# Mutating a minibinder against a deazaflavin-dependent oxidoreductase

The target was a nitroreductase family deazaflavin-dependent oxidoreductase from a Gammaproteobacteria bacterium.

Target sequence: MSVNTQPWFIEHMALWARDPVSAHDWDTTPVGGAGICPTLLLTTRGRHSGDEKSLPLLYQPSGEGFVIVASRGGSAHHPGWYHNLQGDPACKARVGCMHYHLLARTLEGDERARWWHAMSRFWPAYTDYQARTTRQIPVVMLRITSAELIR

Starting binder sequence: MKLLDILKFKIDIDSPKFQKLRKEYNKAQMEAQREFYKNGGKPDSPNVKKFRAKYKKVKERFKKYLEQ

Backbone model:
Amino acid sequence: MSVNTQPWFIEHMALWARDPVSAHDWDTTPVGGAGICPTLLLTTRGRHSGDEKSLPLLYQPSGEGFVIVASRGGSAHHPGWYHNLQGDPACKARVGCMHYHLLARTLEGDERARWWHAMSRFWPAYTDYQARTTRQIPVVMLRITSAELIR
Amino acid sequence: MKLLDILKFKIDIDSPKFQKLRKEYNKAQMEAQREFYKNGGKPDSPNVKKFRAKYKKVKERFKKYLEQ
Repeated sequence: MSVNTQPWFIEHMALWARDPVSAHDWDTTPVGGAGICPTLLLTTRGRHSGDEKSLPLLYQPSGEGFVIVASRGGSAHHPGWYHNLQGDPACKARVGCMHYHLLARTLEGDERARWWHAMSRFWPAYTDYQARTTRQIPVVMLRITSAELIR
Repeated sequence: MKLLDILKFKIDIDSPKFQKLRKEYNKAQMEAQREFYKNGGKPDSPNVKKFRAKYKKVKERFKKYLEQ
């Protein structure tokens, strides 16, 4: 069964529509997490369909914008949204009541290593995910290109 | 022009005031998250409460700036 049919995923998506502040400070306890974690609602363009696809992701803020991790729980293949960003790096994200237009880049070398460690401090499960797969889990910087407040 | 476009307010992301307030917001968020995980996910500890309260105040200040 795909993640898109899980009750917690459906409820989190619905929460983004009705109360984006609470959706941002997401309570991960129902899914086995340790408490409140910041999330963003990422929107990418499907590389095959052209349709917009959205999902919530854990993130850490950066000077340029936001950092996200294409872990997919340590599965053998990159998540679909990462493939979408490889096809079109222009994307959008909601962060609370803010709507950002962003440009994605995959981090490499020392920059990737620094952000991987920073992300793993806040979500230690990333280390376990990396141990489950031989692919190097991508770390993605989302650079803010424009921003709007949605009231 | 759509109705939704009228309800959106473009933010000058290059302004020093936006950049300063966003930096303060980011710092408060990271501090609250770090303190929470350092204390084993215990929301009731005095330090977790302290940093969450600071984060809440910084969020409200940022929101007021964005809304003018």

All structures described here, and all gains, losses and neutral effects, were estimated by computation rather than measured.

Step 1. The mutations K59R and L66I, both in the binder's third helix, were predicted to be neutral. Arginine kept the positive charge and the salt bridge to target D25, while isoleucine covered target M98 and L149 as leucine had. Binder F36 and Y55 picked up packing against target I36 and D25, respectively, but the interface chemistry changed little. The starting design was kept.

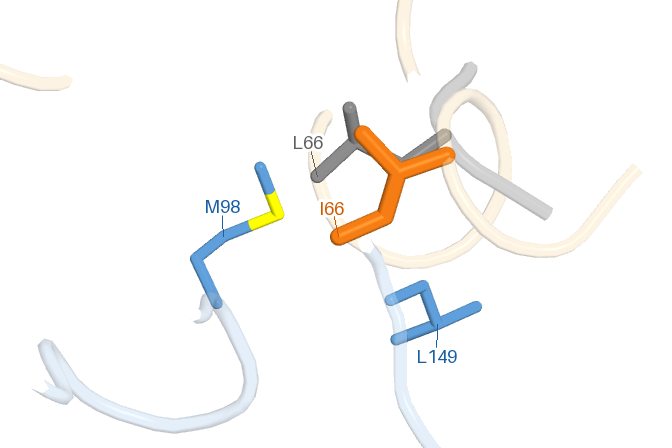
L66I is shown beside target M98 and L149, with the old side chain in gray, the new one in orange and target residues in blue. In every panel, a dashed line is a polar contact in that particular model; some don't hold up in repeat predictions, and the text doesn't count them.

Step 2. R34F and Y37F, in the second helix, left predicted affinity about the same. Binder position 34 still lay against target F122 without its charge. Position 37, stripped of its hydroxyl, kept target A34 but lost F122. Neither polar group appeared essential, and neither mutation was adopted.

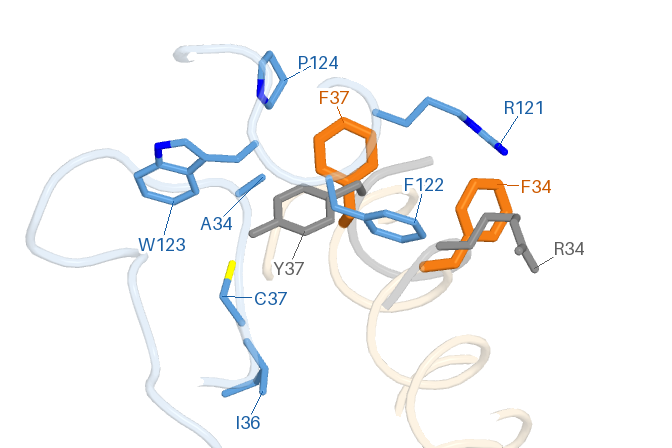
Y37F and R34F are shown with target residues including A34, R121, F122 and P124.

Step 3. With L7W and N26W, predicted binding was weaker. Position 7, in the first helix, only grazed target L149, I150 and R151 with either side chain. In the second helix, N26 had rested on target P61, and tryptophan extended that contact to S62 and G63. A bulky ring may suit this target loop poorly, although the mutations were not tested separately. Both were dropped.

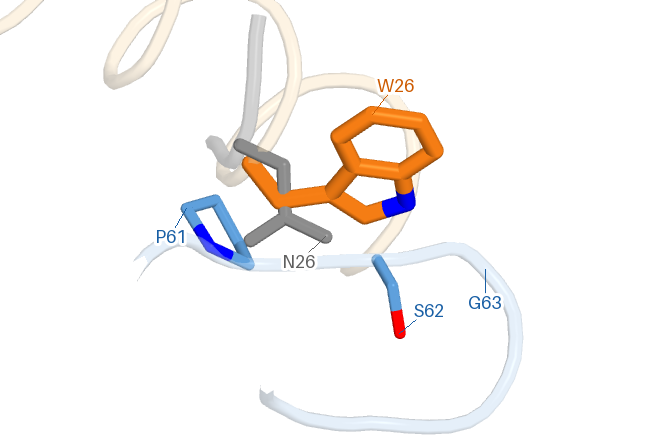
N26W is shown against target P61, S62 and G63.

Step 4. Predicted affinity decreased sharply with N26V and Q29E in the second helix. Valine still touched target P61. Glutamate preserved the hydrogen bond to target Y59 but lost glutamine's packing against P38, and binder R22 lost its hydrogen bond to the backbone of target G63. A partly buried charge could be costly, as could a beta-branched residue in a helix. The starting design remained the best so far.

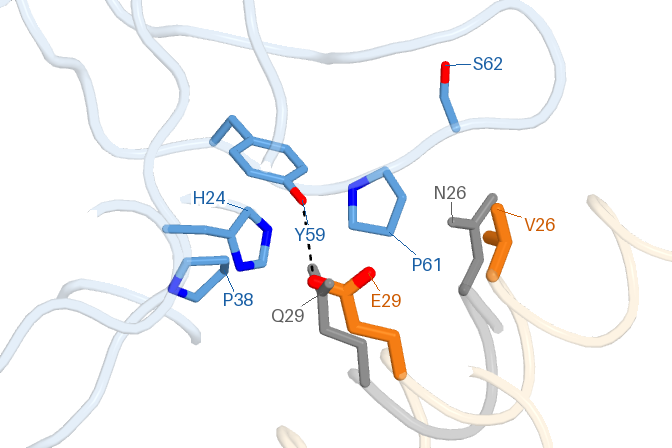
Q29E and N26V are shown with target H24, P38, Y59, P61 and S62.

Step 5. N26Y with R34F was predicted to impair binding. Tyrosine spread from target P61 onto S62 and G63, much as tryptophan had, while binder F34 touched target R121 as well as F122. Because R34F had been tolerated in step 2, suspicion fell on the larger residue at 26, though this remained an inference. The pair was discarded despite its wider contacts.

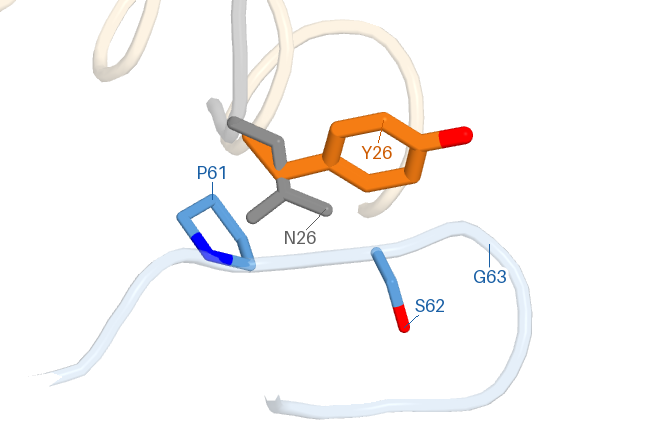
N26Y is shown next to target P61, S62 and G63.

Step 6. The design carrying I13M and Y37A was predicted to bind far worse. Binder I13, in a loop, had lain along the target strand from I144 to A147, whereas methionine missed T145 and S146. Alanine at 37 gave up target A34 and F122, and binder R22 slipped off target I144. Packing thinned at separate parts of the interface, so either mutation or both could have been responsible. Neither was kept.

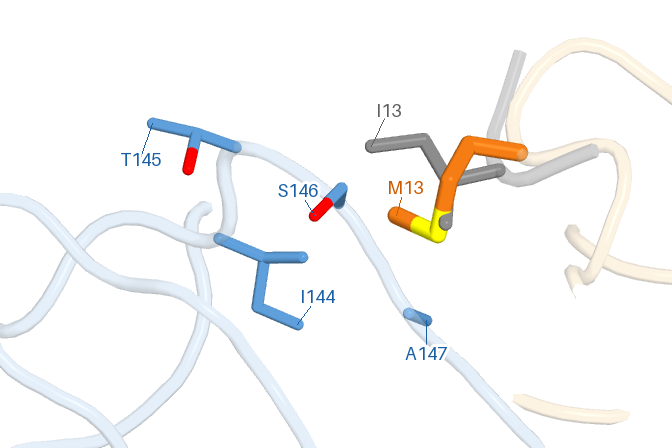
I13M is shown along target I144, T145, S146 and A147.

Step 7. L3F and F9K increased predicted affinity. Position 3, in the first helix, had no lasting contact with the target before or after. Position 9, in the binder's strand, kept its backbone hydrogen bond with target L149, but lysine lost the ring's packing against R151. These contacts did not explain the gain. Both mutations were carried forward in the new best design so far.

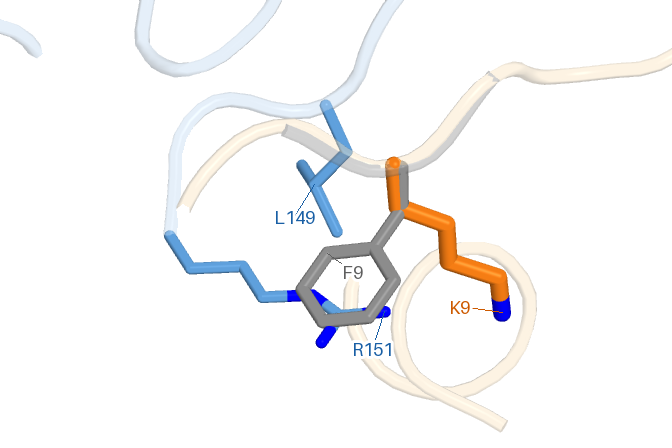
F9K is shown with target L149 and R151.

Step 8. Adding F36L and K59R was predicted to improve binding. In the second helix, leucine shifted the contact from target A34 and G35 to G35 and I36. R59 maintained the salt bridge to target D25, which binder R52 now also engaged, and binder Y37 moved from target F122 to P124. A better aliphatic fit or fuller pairing of the aspartate may have helped. K59R had been part of a neutral pair in step 1, but neither mutation was isolated. Both joined the best design so far.

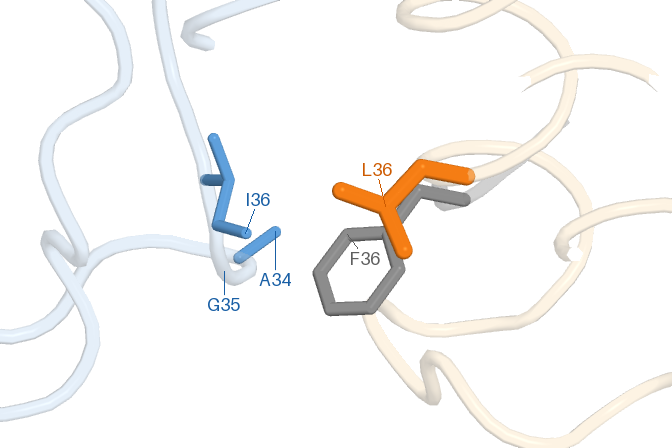
F36L is shown beside target A34, G35 and I36.

Step 9. Predicted binding was essentially unchanged by L7G and K8R. In the best design so far, L7 made a backbone hydrogen bond with target R151, which glycine lost. On the binder's strand, arginine retained the salt bridge to target E148 and traded packing against I150 for packing and a hydrogen bond with H99. These changes may have been minor or may have cancelled, and the mutations were not retained.

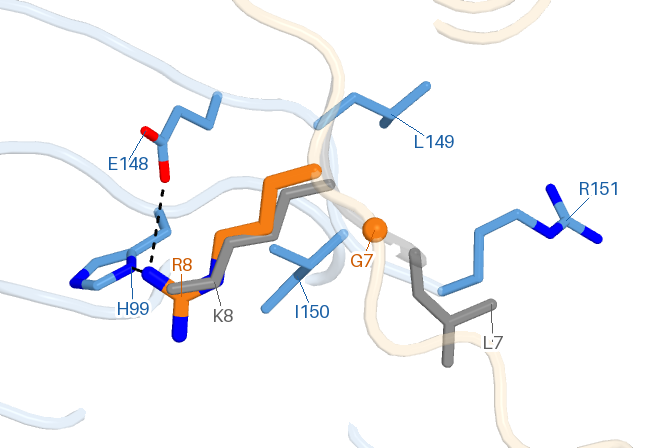
K8R and L7G are shown with target H99 and E148 through R151.

Step 10. Q33F and G41I were predicted to be deleterious together. Q33, in the second helix, had contacted target P38 and F122, and phenylalanine additionally reached D25, I36 and C37. Binder M30 gained target Q60, but binder R52 lost its salt bridge to D25 and binder Q29 left P38. Loop position 41 stayed at the margin of the interface. The ring may have displaced useful neighbors, or replacing glycine may have strained the loop. Both were set aside.

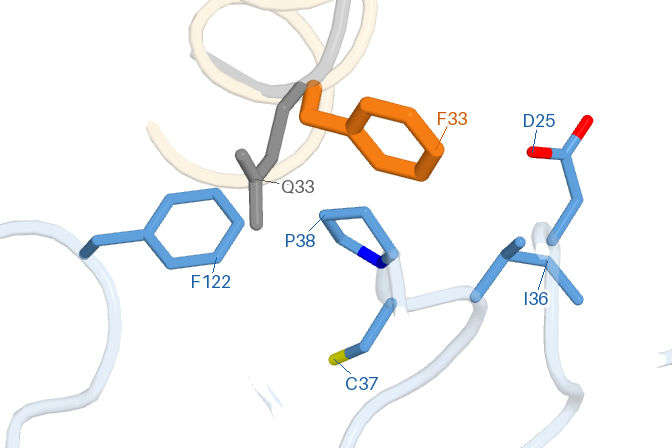
Q33F is shown among target D25, I36, C37, P38 and F122.

Step 11. K8R and M30V had little effect on predicted affinity. Arginine again held the salt bridge to target E148 while moving from I150 to H99. Valine, in the second helix, kept methionine's contact with target P61 and added F122. Preserving the charge at one site and the hydrophobic character at the other seemed sufficient, but the best design so far stayed as it was.

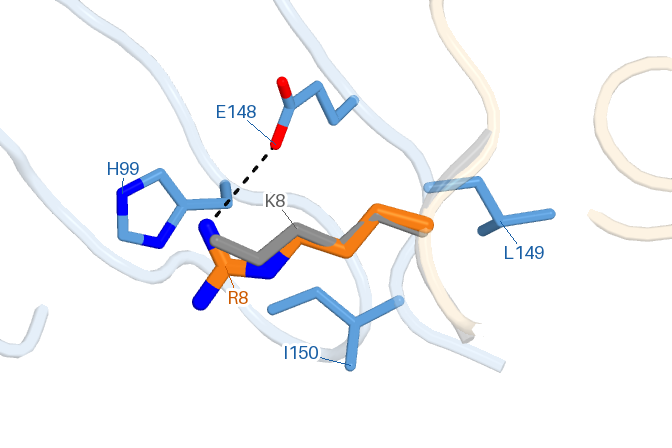
K8R is shown near target H99, E148, L149 and I150.

Step 12. Y37F paired with K54R was predicted to be neutral. Phenylalanine stayed against target P124 and also reached A34, again suggesting that the tyrosine hydroxyl was dispensable. Position 54, in the third helix, made no persistent target contact as lysine or arginine. Neither mutation went forward.

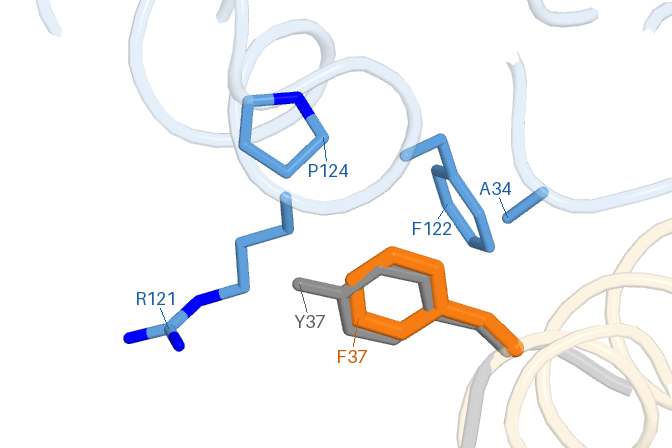
Y37F is shown with target A34, R121, F122 and P124.

Step 13. With L7G and Y37K, the design was predicted to bind about equally well. This time glycine preserved the backbone hydrogen bond with target R151. Lysine exchanged tyrosine's contact with target P124 for a hydrogen bond to the R121 backbone, while binder Q29 lost its packing against target P38. An aromatic ring at 37 thus appeared unnecessary. The pair was not adopted.

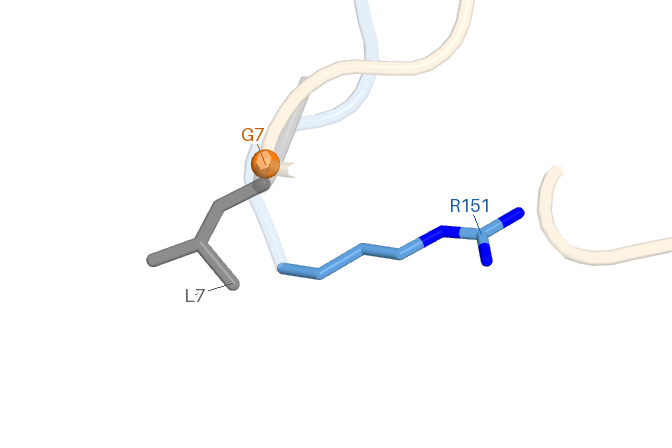
L7G is shown beside target R151.

Step 14. Predicted affinity held steady with L7E and Y37F. Glutamate lay against target R151 but lost the backbone hydrogen bond and formed no salt bridge, despite the opposite charges. Phenylalanine touched target A34 and F122 in place of P124. Both binder positions seemed to accept several arrangements, and the best design so far was unchanged.

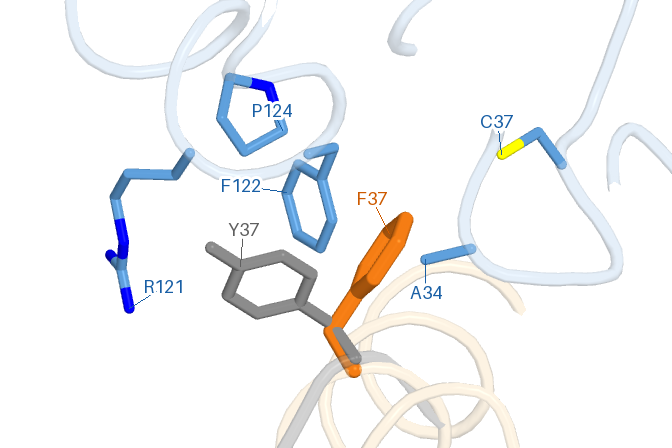
Y37F is shown among target A34, C37, R121, F122 and P124.

Step 15. I11F and the reversion R59K decreased predicted affinity. In the loop after the binder's strand, phenylalanine kept the backbone hydrogen bond with target A147 and packing against E148 and L149, but leaned on M98 instead of A147. Binder L7 lost its backbone bond to target R151. Lysine still paired with target D25, yet the binder's R52 salt bridge and Y55 packing there disappeared. Either disturbance could have contributed, and I11 and R59 were kept.

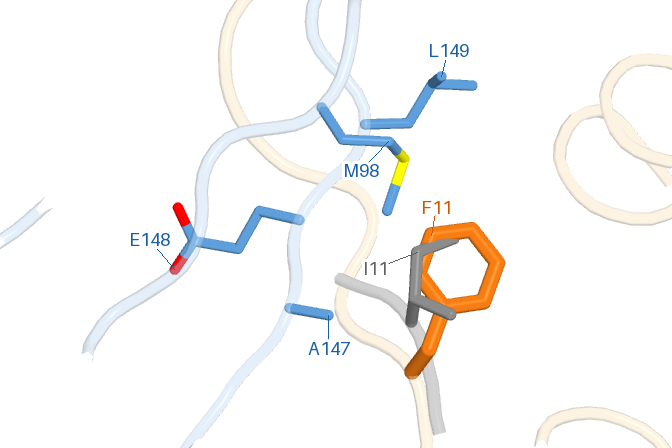
I11F is shown with target M98, A147, E148 and L149.

Step 16. The combination of L7D and R22N was predicted to be neutral. Aspartate kept the backbone hydrogen bond with target R151 and added packing and a salt bridge. In the second helix, the shorter asparagine lost arginine's hydrogen bonds to the backbone of target S62, G63 and G65, along with its packing against G65 and I144. Binder I13 also lost target S146. The new charge pair may have offset these losses, or R22 may have mattered less than its contacts suggested. Neither mutation was taken up.

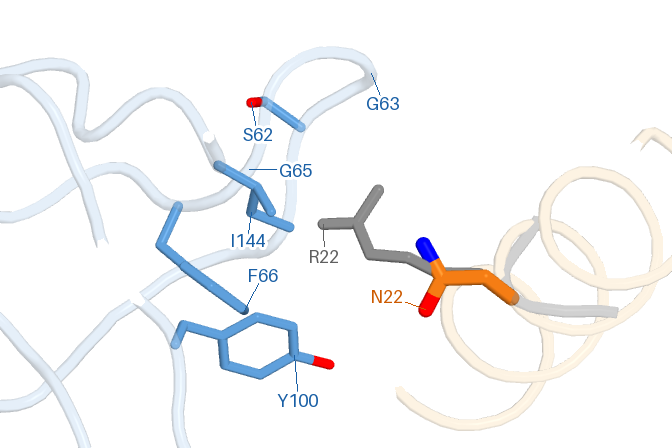
R22N is shown with target residues including S62, G63, G65, Y100 and I144.

Step 17. Q29T and Y37W made predicted binding weaker. Threonine still touched target P38 but lacked glutamine's hydrogen bond to Y59. Tryptophan covered target A34 and F122 in addition to P124, and binder I11, M30 and R59 gained contacts with target M98, Q60 and V21, respectively. The lost hydrogen bond, threonine's lower helix preference or tryptophan's bulk may have outweighed the added packing. Both mutations were rejected.

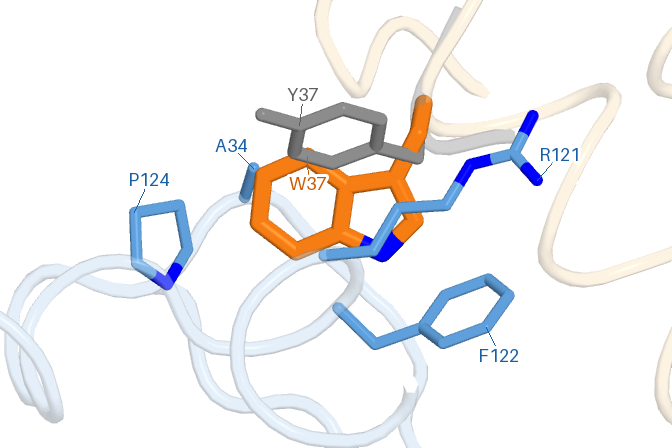
Y37W is shown against target A34, R121, F122 and P124.

The best design overall came from step 8. It carried L3F, F9K, F36L and K59R and was predicted to bind better than the starting design, with a confidently modelled interface.

Final binder sequence: MKFLDILKKKIDIDSPKFQKLRKEYNKAQMEAQRELYKNGGKPDSPNVKKFRAKYKKVRERFKKYLEQ

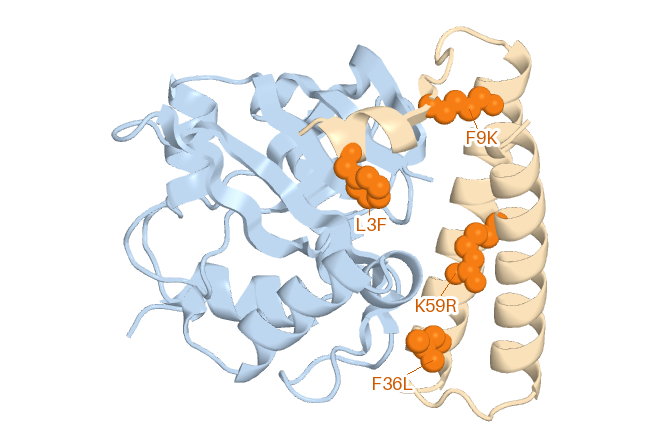
The whole final complex is shown with the target in pale blue, the binder in pale orange and the side chains of L3F, F9K, F36L and K59R as orange spheres.

The predictions favored a binder that paired its backbone with the target's C-terminal stretch, through binder positions 7, 9 and 11. Alongside that pairing, they favored a positive residue at 8 for target E148 and isoleucines at 11 and 13, with leucine or isoleucine at 66 covering target M98 and L149. F3 and K9 were favored together for reasons the contacts did not reveal, even though K9 sat near the like charge of target R151.

On the binder's second helix, the favored residues were a compact asparagine at 26 against target P61, glutamines at 29 and 33 around target P38, Y59 and F122, and leucine at 36 against target G35 and I36. On the third helix, R52, Y55 and R59 surrounded target D25 with positive charge and hydrogen bonding. Binder R22 bonded to the backbone of the target's S62 to G65 loop, but was replaceable when D7 accompanied the change. Binder positions 7 and 37 tolerated varied chemistry.

Because mutations came in pairs, the cautions about single positions are inferences. The predictions argued against aromatic bulk at binder positions 11, 26 and 33, against replacing Q29, and against thinning the packing at 13 and 37 together. Larger side chains often touched more of the target without raising predicted affinity.